Editing a nanobody against the acyltransferase YncA

The target is the bacterial L-amino acid N-acyltransferase YncA: MIRKATERDIARIVEIRNSVTENRLSDPGKITLDELRWFIANPGIFVWEQQGDVQGFCAGDPRNGNLWALFVDDAFAKRGIGTALLARACSVLEDAGHDRIWLTTDPKTRAERLYRQAGWELIGEKDDELLFELKLPGGST

The starting binder is a nanobody of 115 residues: QVQLVESGGGLVQAGGSLRLSCAASGFSISGASAAWYRQAPGKEREWVAAIIASGGVTKYADSVKGRFTISRDNAKNTVYLQMNSLKPEDTAVYYCYVLDDNKYWGQGTQVTVSA

Here is the predicted structure of the unmutated complex.
């Protein structure tokens, strides 16, 4: 079940982000509480929760159309959670008025395969980062 | 017919500047994202810069950040790459790429930077 995160979820969100084997941060302290609080309020971080266990999260940046975060705890991978969270993040960005949204991700990962299967198009590539874009239906005409 | 035409390439000494243009016809760039790629002889094509339609976001490869600027002029239906502080390693054929409903590539323009 997807629900909007609250500040009580921050510890678990950080735990999930730091536990993944792909798209790892080089500096685990890089994510700040102020940044997470901002996204919780603007317009939300969304979590996949099952029986009180948060297993993944996503967030879109309404200011610039960025899919800011999409992470699933490795223990719960391959259960359709990533696909469901991706759809929610895209909906958030569409509701914010964006007709083209973008993200960056590491190459040769489950995330890259997910984005390609969901119709995202590559628009840039450097040594360790892919830049993808997706045109949303009905964002603007 | 859809067409992308690059121009502005040439020979320049190291430290110099060039401005590349990519003129689109047959569709509007105002709703599209664009990028520049380059390919040096014997090397794979590499991404240089992108300008994303959403939010006007620009992104650059580390090798050109701070020296190159991608921009667009929607009234002229044209994408630009301003290249400053050019180095011999910037020598390549530069290609314009535009992502709309379809993927469009230009024919390329040669940039040669001499020592």
């Amino acid at each position: 079940m997807i629900r909007k995160a609250t500040e009580r979820d921050i510890a678990r969100i950080v735990e999930i982000r730091n536990s993944v084997t792909e798209n790892r941060l080089s500096d685990p302290g890089k994510i700040t509480l102020d940044e997470l609080r901002w996204f919780i309020a603007n317009p939300g971080i969304f979590v996949w929760e099952q029986q009180g266990d948060v297993q993944g999260f996503c967030a879109g940046d309404p200011r610039n159309g960025n899919l800011w975060a999409l992470f699933v705890d490795d223990a719960f991978a391959k259960r359709g959670i990533g696909t469901a969270l991706l759809a929610r993040a895209c909906s958030v960005l569409e509701d914010a008025g964006h007709d083209r949204i973008w993200l960056t991700t590491d190459p040769k990962t489950r995330a890259e395969r997910l984005y390609r299967q969901a119709g995202w198009e590559l628009i840039g590539e450097k040594d360790d980062e892919l830049l993808f874009e997706l045109k949303l239906p009905g964002g603007s005409t | 017919q859809v067409q992308l035409v690059e121009s502005g390439g040439g020979l320049v000494q190291a430290g110099g500047s060039l401005r590349l243009s990519c003129a689109a016809s047959g569709f509007s760039i105002s709703g599209a994202s664009a990028a520049w790629y380059r390919q040096a002889p014997g090397k794979e094509r590499e991404w240089v810069a992108a300008i994303i339609a959403s939010g006007g976001v620009t992104k650059y490869a580390d090798s050109v950040k701070g020296r190159f600027t991608i921009s667009r002029d929607n009234a002229k239906n044209t994408v630009y790459l301003q290249m400053n502080s050019l180095k011999p390693e910037d020598t390549a054929v530069y290609y314009c790429y535009v992502l709309d409903d379809n993927k469009y590539w230009g024919q390329g323009t040669q940039v040669t930077v001499s020592a």

The site is mostly beta strand, taking in target residues R100 to W102, E121 to K126, and L131, E133 and K135, with loops around N64, H98 and D99 alongside. It mixes nonpolar and charged side chains, and the nanobody meets it with all three CDR loops and part of its framework. Numbering is sequential along each chain, with no antibody scheme applied.

All structures and binding effects here are computed, and none of these nanobodies has been made or tested. Each variant is built on, and compared with, the best design so far, called the current lead.

The first variant is G31N+Y97D. Binder G31, in CDR1, hydrogen bonds through its backbone to target R100, and Y97, in CDR3, rests against target I123. The pair scores far below the starting design, and no reliable complex emerges. A carboxylate would be a poor neighbor for isoleucine, but the effects of the two edits cannot be separated.

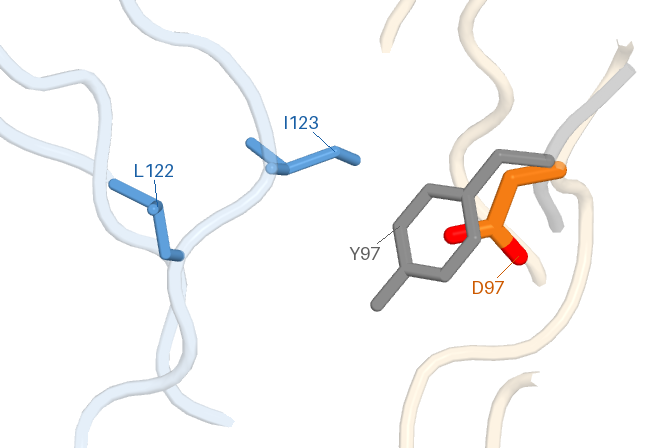
Y97D laid onto the earlier design's pose near target L122 and I123, with the old side chain in gray, the new one in orange and target residues in blue. These views use one predicted model apiece and draw its polar contacts as dashes; only those that persist from model to model count as bonds in the text.

D100Y replaces a CDR3 aspartate that forms a salt bridge with target R100. Predicted binding is weaker, and the pose becomes uncertain. Tyrosine lacks the negative charge and needs much more room, either of which could account for the drop.

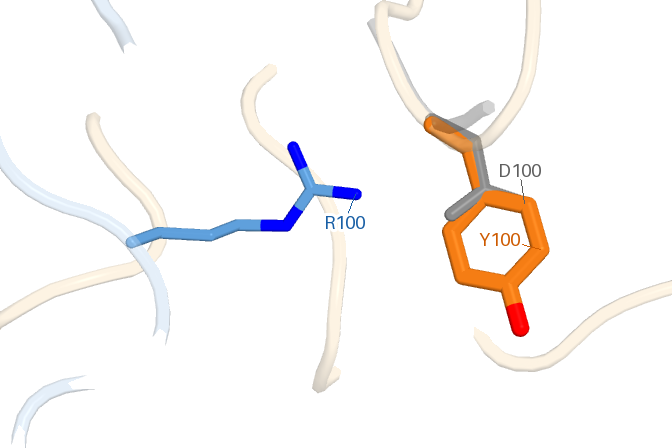
D100Y beside target R100.

G55Q adds a side chain at a CDR2 position that has no steady contact with the target. This variant outperforms the starting design in silico and becomes the current lead. Q55 lies against target N64 and hydrogen bonds to target H98 and the backbone of R100. Elsewhere, binder I52 gains contact with target I123 while Y37 and Y97 lose their hold on it. Glutamine probably helps because it is long enough to reach this polar patch and can both donate and accept hydrogen bonds.

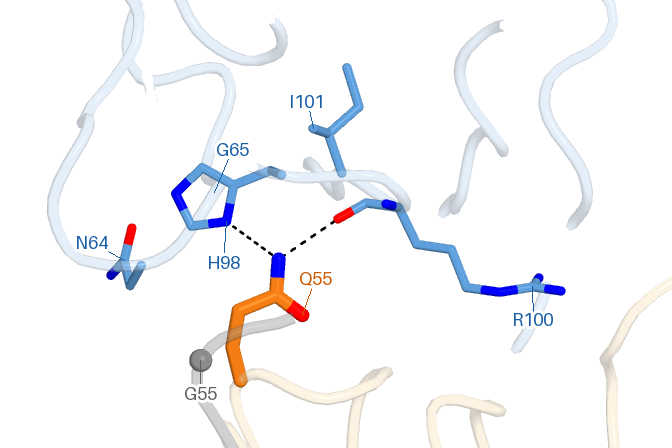
G55Q with target N64, G65, H98, R100 and I101.

Y97K alters a tyrosine that now only grazes target L122 and I123. The edit is expected to reduce affinity sharply, and the model cannot place the binder with confidence. So light a contact hardly explains the size of the loss. The ring may shield a nonpolar patch or support the binder's own structure in a way that a charged side chain cannot.

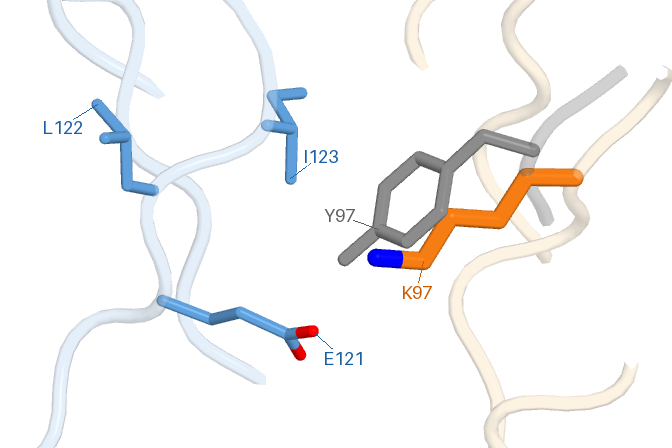
Y97K near target E121, L122 and I123.

G31S changes the glycine whose backbone bonds to target R100. The variant scores about level with the current lead and is not kept. S31 makes the same bond, as one might expect of a contact that needs no side chain. Binder Y37 and Y97 recover their contacts with target I123 and I52 loses its own, with no apparent net effect.

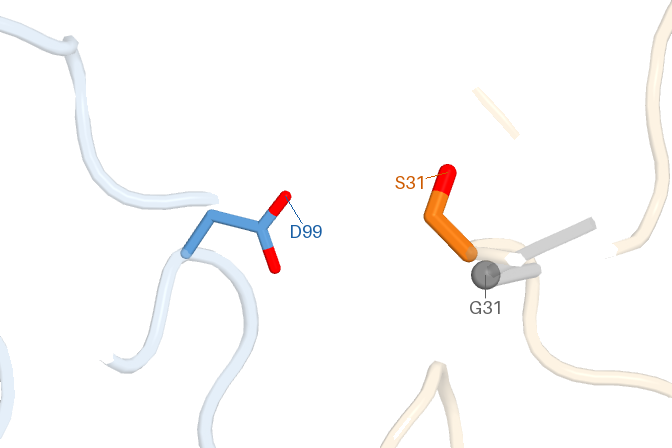
G31S near target D99.

In CDR1, S33H replaces a serine that sits against target I123 and hydrogen bonds to target E133. Predicted binding is much weaker, with no dependable pose. Histidine can form hydrogen bonds too, but its ring is probably too large for the space that the short serine occupies.

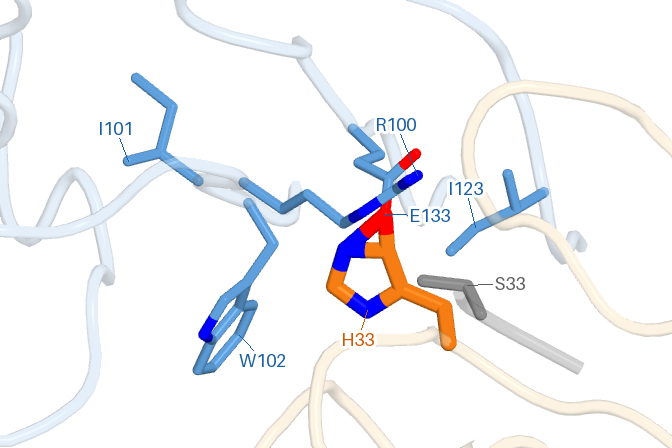
S33H among target R100, I101, W102, I123 and E133.

A50M lengthens a CDR2 alanine that just brushes target I123 and L131. It underperforms the current lead by a wide margin in silico, and the binding arrangement is left unresolved. A faint contact need not mean there is a cavity to fill, and methionine may simply push the two surfaces apart.

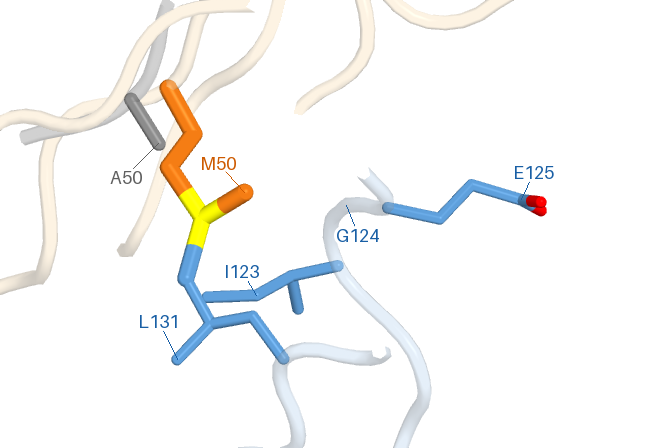
A50M near target I123, G124, E125 and L131.

L99I exchanges one isomer for another in CDR3, where the leucine lies across target E121, I123 and E133. This edit is expected to enhance affinity, and it joins G55Q in the current lead. I99 keeps the contacts with I123 and E133 and lets go of E121. Binder A35 and Y97 now pack against target I123, and S33 against E133, although I52 slips off I123 and Q55 off target N64. Isoleucine branches closer to the backbone, which may let its neighbors settle more snugly around the strand.

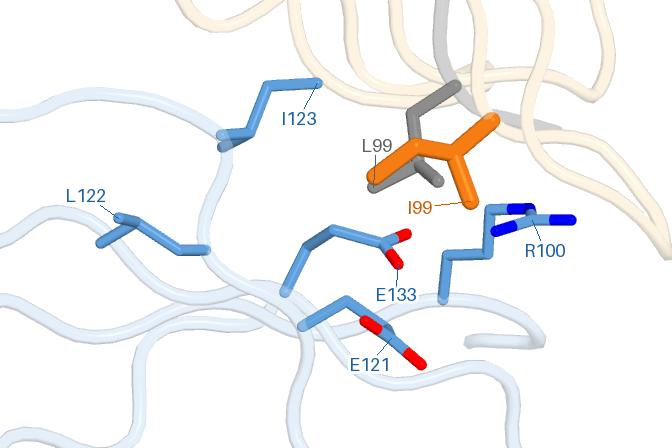
L99I with target R100, E121, L122, I123 and E133.

Y97K is now tried in this background, where the tyrosine is back against target I123. The variant scores far below the current lead and yields no trustworthy pose. Lysine has thus fared badly whether the ring touches I123 lightly or firmly, which suggests that the position suits a large, uncharged side chain.

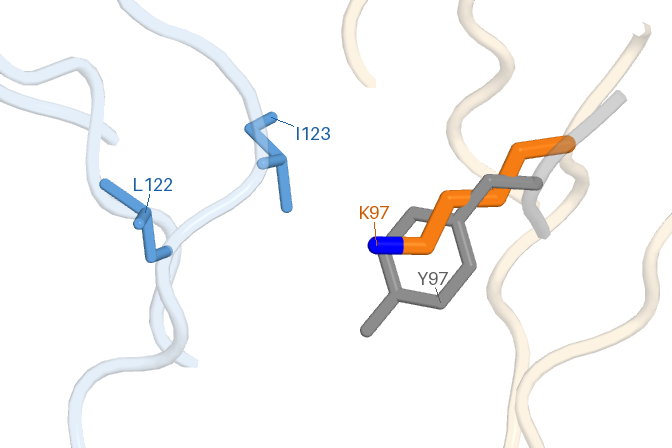
Y97K beside target L122 and I123.

A34L+D101E combines edits in two loops. Binder A34, in CDR1, hardly reaches target I123, while D101, in CDR3, forms a salt bridge with target K135. Together they are expected to reduce affinity greatly, and the complex is no longer well defined. Glutamate keeps the charge but moves it outward, and leucine adds bulk. This variant cannot show which matters.

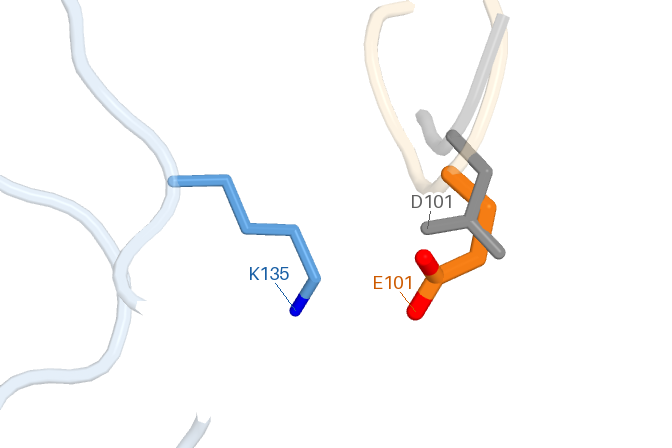
D101E beside target K135.

I52Y puts an aromatic ring in place of a CDR2 isoleucine that packs against target W102 and L131. Predicted binding is far weaker, and no convincing pose is found. Although tyrosine can stack with tryptophan, the likely problem is that a long, flat ring does not fit where the compact isoleucine does.

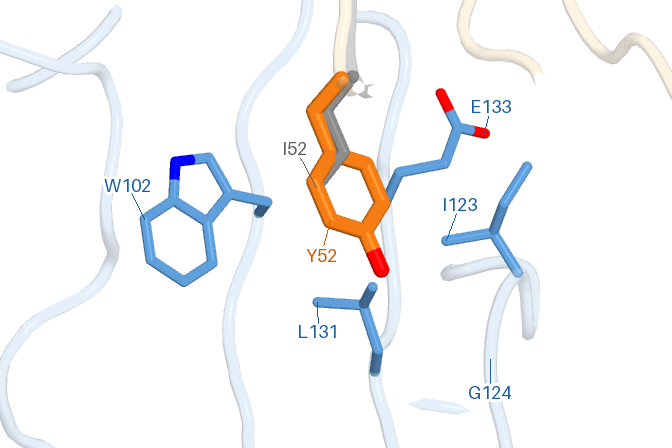
I52Y laid onto the earlier design's pose, with target W102, I123, G124, L131 and E133.

A34M is a single edit to the alanine at the fringe of target I123. It falls well below the current lead in silico, without a settled pose. The slight target contact does not explain this. In nanobodies this position usually points into the core, so extra bulk may disturb CDR1 from within. That would also fit the A34L+D101E result and leaves the effect of D101E unknown.

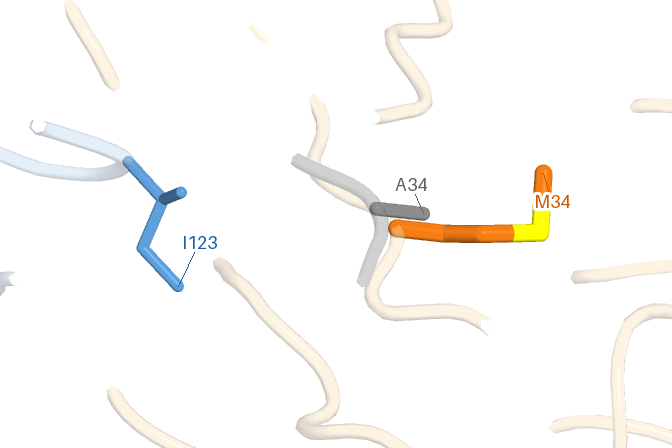
A34M near target I123.

S33G removes the side chain that now packs against both target I123 and E133 and hydrogen bonds to the latter. The variant scores far lower than the current lead, and its placement on the target is unreliable. Glycine has no hydroxyl to offer and makes the backbone more flexible. Taken with S33H, this suggests that the position needs both small size and a hydrogen bond donor.

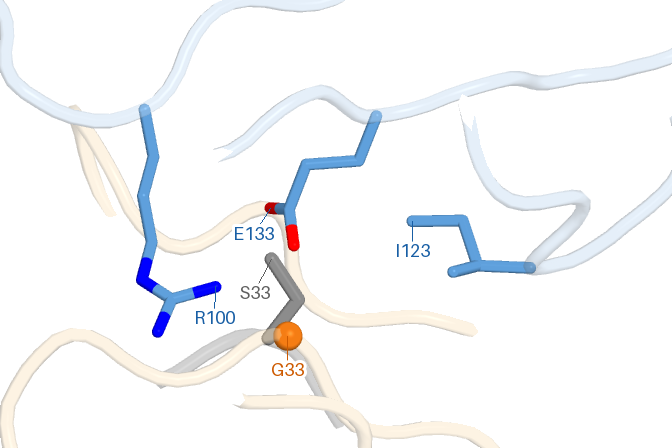
S33G with target R100, I123 and E133.

G31S+A53G edits two binder residues that meet target R100, G31 through its backbone hydrogen bond and A53, in CDR2, by packing against it. Predicted binding is much stronger, and both edits enter the current lead. S31 keeps the backbone bond, while G53 only skims target D99 and R100. Binder S54 gains a backbone hydrogen bond to target D99, and V57 now touches target N64. In exchange, Q55 loses its bond to the R100 backbone and binder D100 loses its salt bridge.

Removing the methyl group may let CDR2 settle closer to the target's loops. G31S alone made little difference earlier, which points toward A53G, but that was before L99I and A53G is never tried alone, so the gain belongs to the pair.

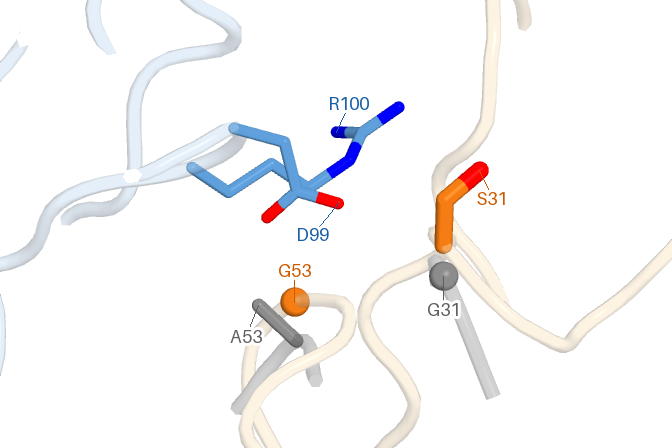
G31S+A53G with target D99 and R100.

In A50I+K103H, the first edit changes the alanine lightly touching target I123 and L131. The second changes a CDR3 lysine that lies along target E121 and forms a salt bridge with it. The pair heavily underperforms the current lead in silico and gives no credible pose. Isoleucine may crowd position 50, as methionine seemed to, and the shorter, mostly neutral histidine is unlikely to keep the salt bridge. Either or both could be responsible.

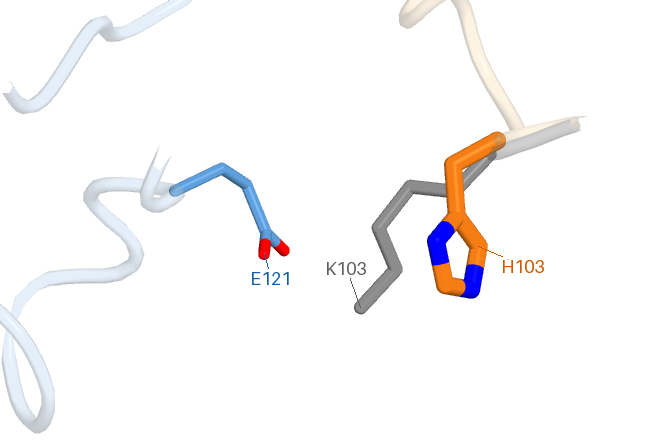
K103H laid onto the earlier design's pose beside target E121.

S54Y replaces a CDR2 serine that hydrogen bonds to target D99, with its backbone as well as its side chain. The edit is expected to reduce affinity. Y54 retains only the backbone bond, probably because its hydroxyl sits too far out to take over from serine's.

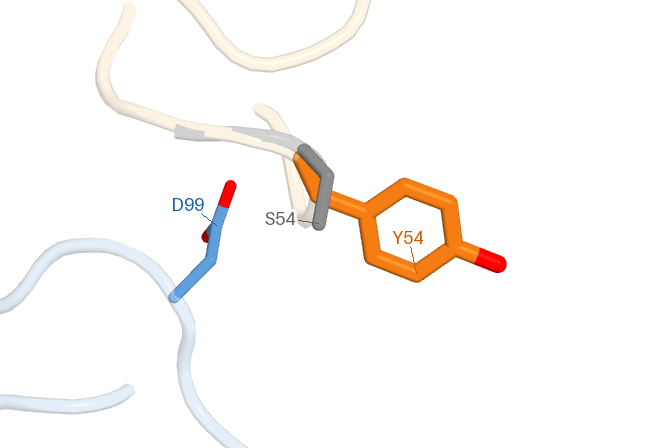
S54Y beside target D99.

I99M swaps the CDR3 isoleucine that rests on target I123 and E133 for an unbranched side chain. It scores below the current lead. M99 keeps both contacts and reaches target E121, as leucine did, but binder S33 no longer packs against I123 or E133, and A35 comes away from I123. Across the three residues tried here, a compact shape that lets the neighbors close in seems to matter more than reach.

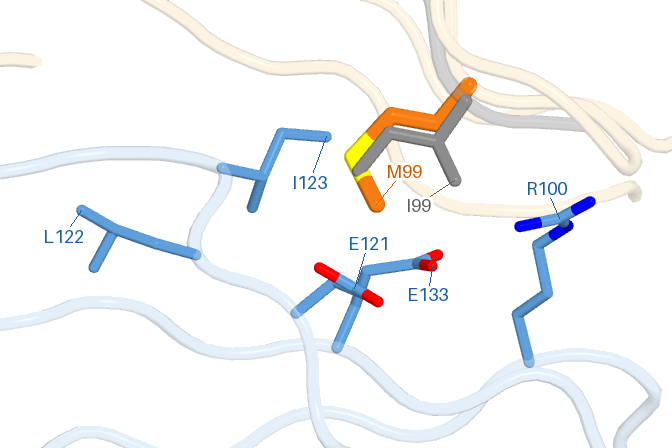
I99M with target R100, E121, L122, I123 and E133.

The best design overall is G31S+A53G+G55Q+L99I. It has a confidently modelled interface and scores far above the starting nanobody in silico.

Its sequence is: QVQLVESGGGLVQAGGSLRLSCAASGFSISSASAAWYRQAPGKEREWVAAIIGSQGVTKYADSVKGRFTISRDNAKNTVYLQMNSLKPEDTAVYYCYVIDDNKYWGQGTQVTVSA

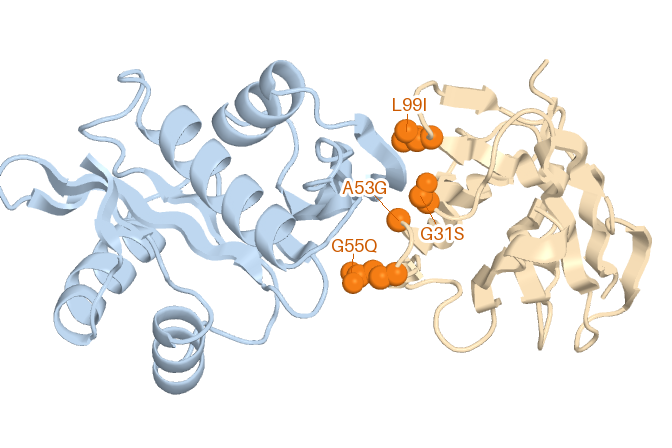
The final complex, with the target in pale blue, the binder in pale orange and the side chains that differ from the start as orange spheres.

The predictions favor a binder that fits closely around target I123. Binder S33, A35, Y97 and I99 pack against it, while framework Y37 and W47 hydrogen bond to its backbone. Position 33 does best with a small hydroxyl side chain that reaches target E133, position 97 with its aromatic ring, and position 99 with isoleucine rather than leucine or methionine. Nearby, the compact I52 covers target W102 and L131, helped by K59 and, on W102, by V57.

Along the target's loops, the predictions favor a closely fitting, polar CDR2, with glycine at 53 (in company with S31), serine at 54 for target D99, and glutamine at 55 for target N64 and H98. The final model also pairs binder D62, D101 and K103 with the opposite charges of target K126, K135 and E121, though no variant isolates their value. The changes to avoid are added bulk at binder positions 33, 34, 50, 52 and 54, loss of the side chain at 33, a charge at 97, and tyrosine in place of the aspartate at 100.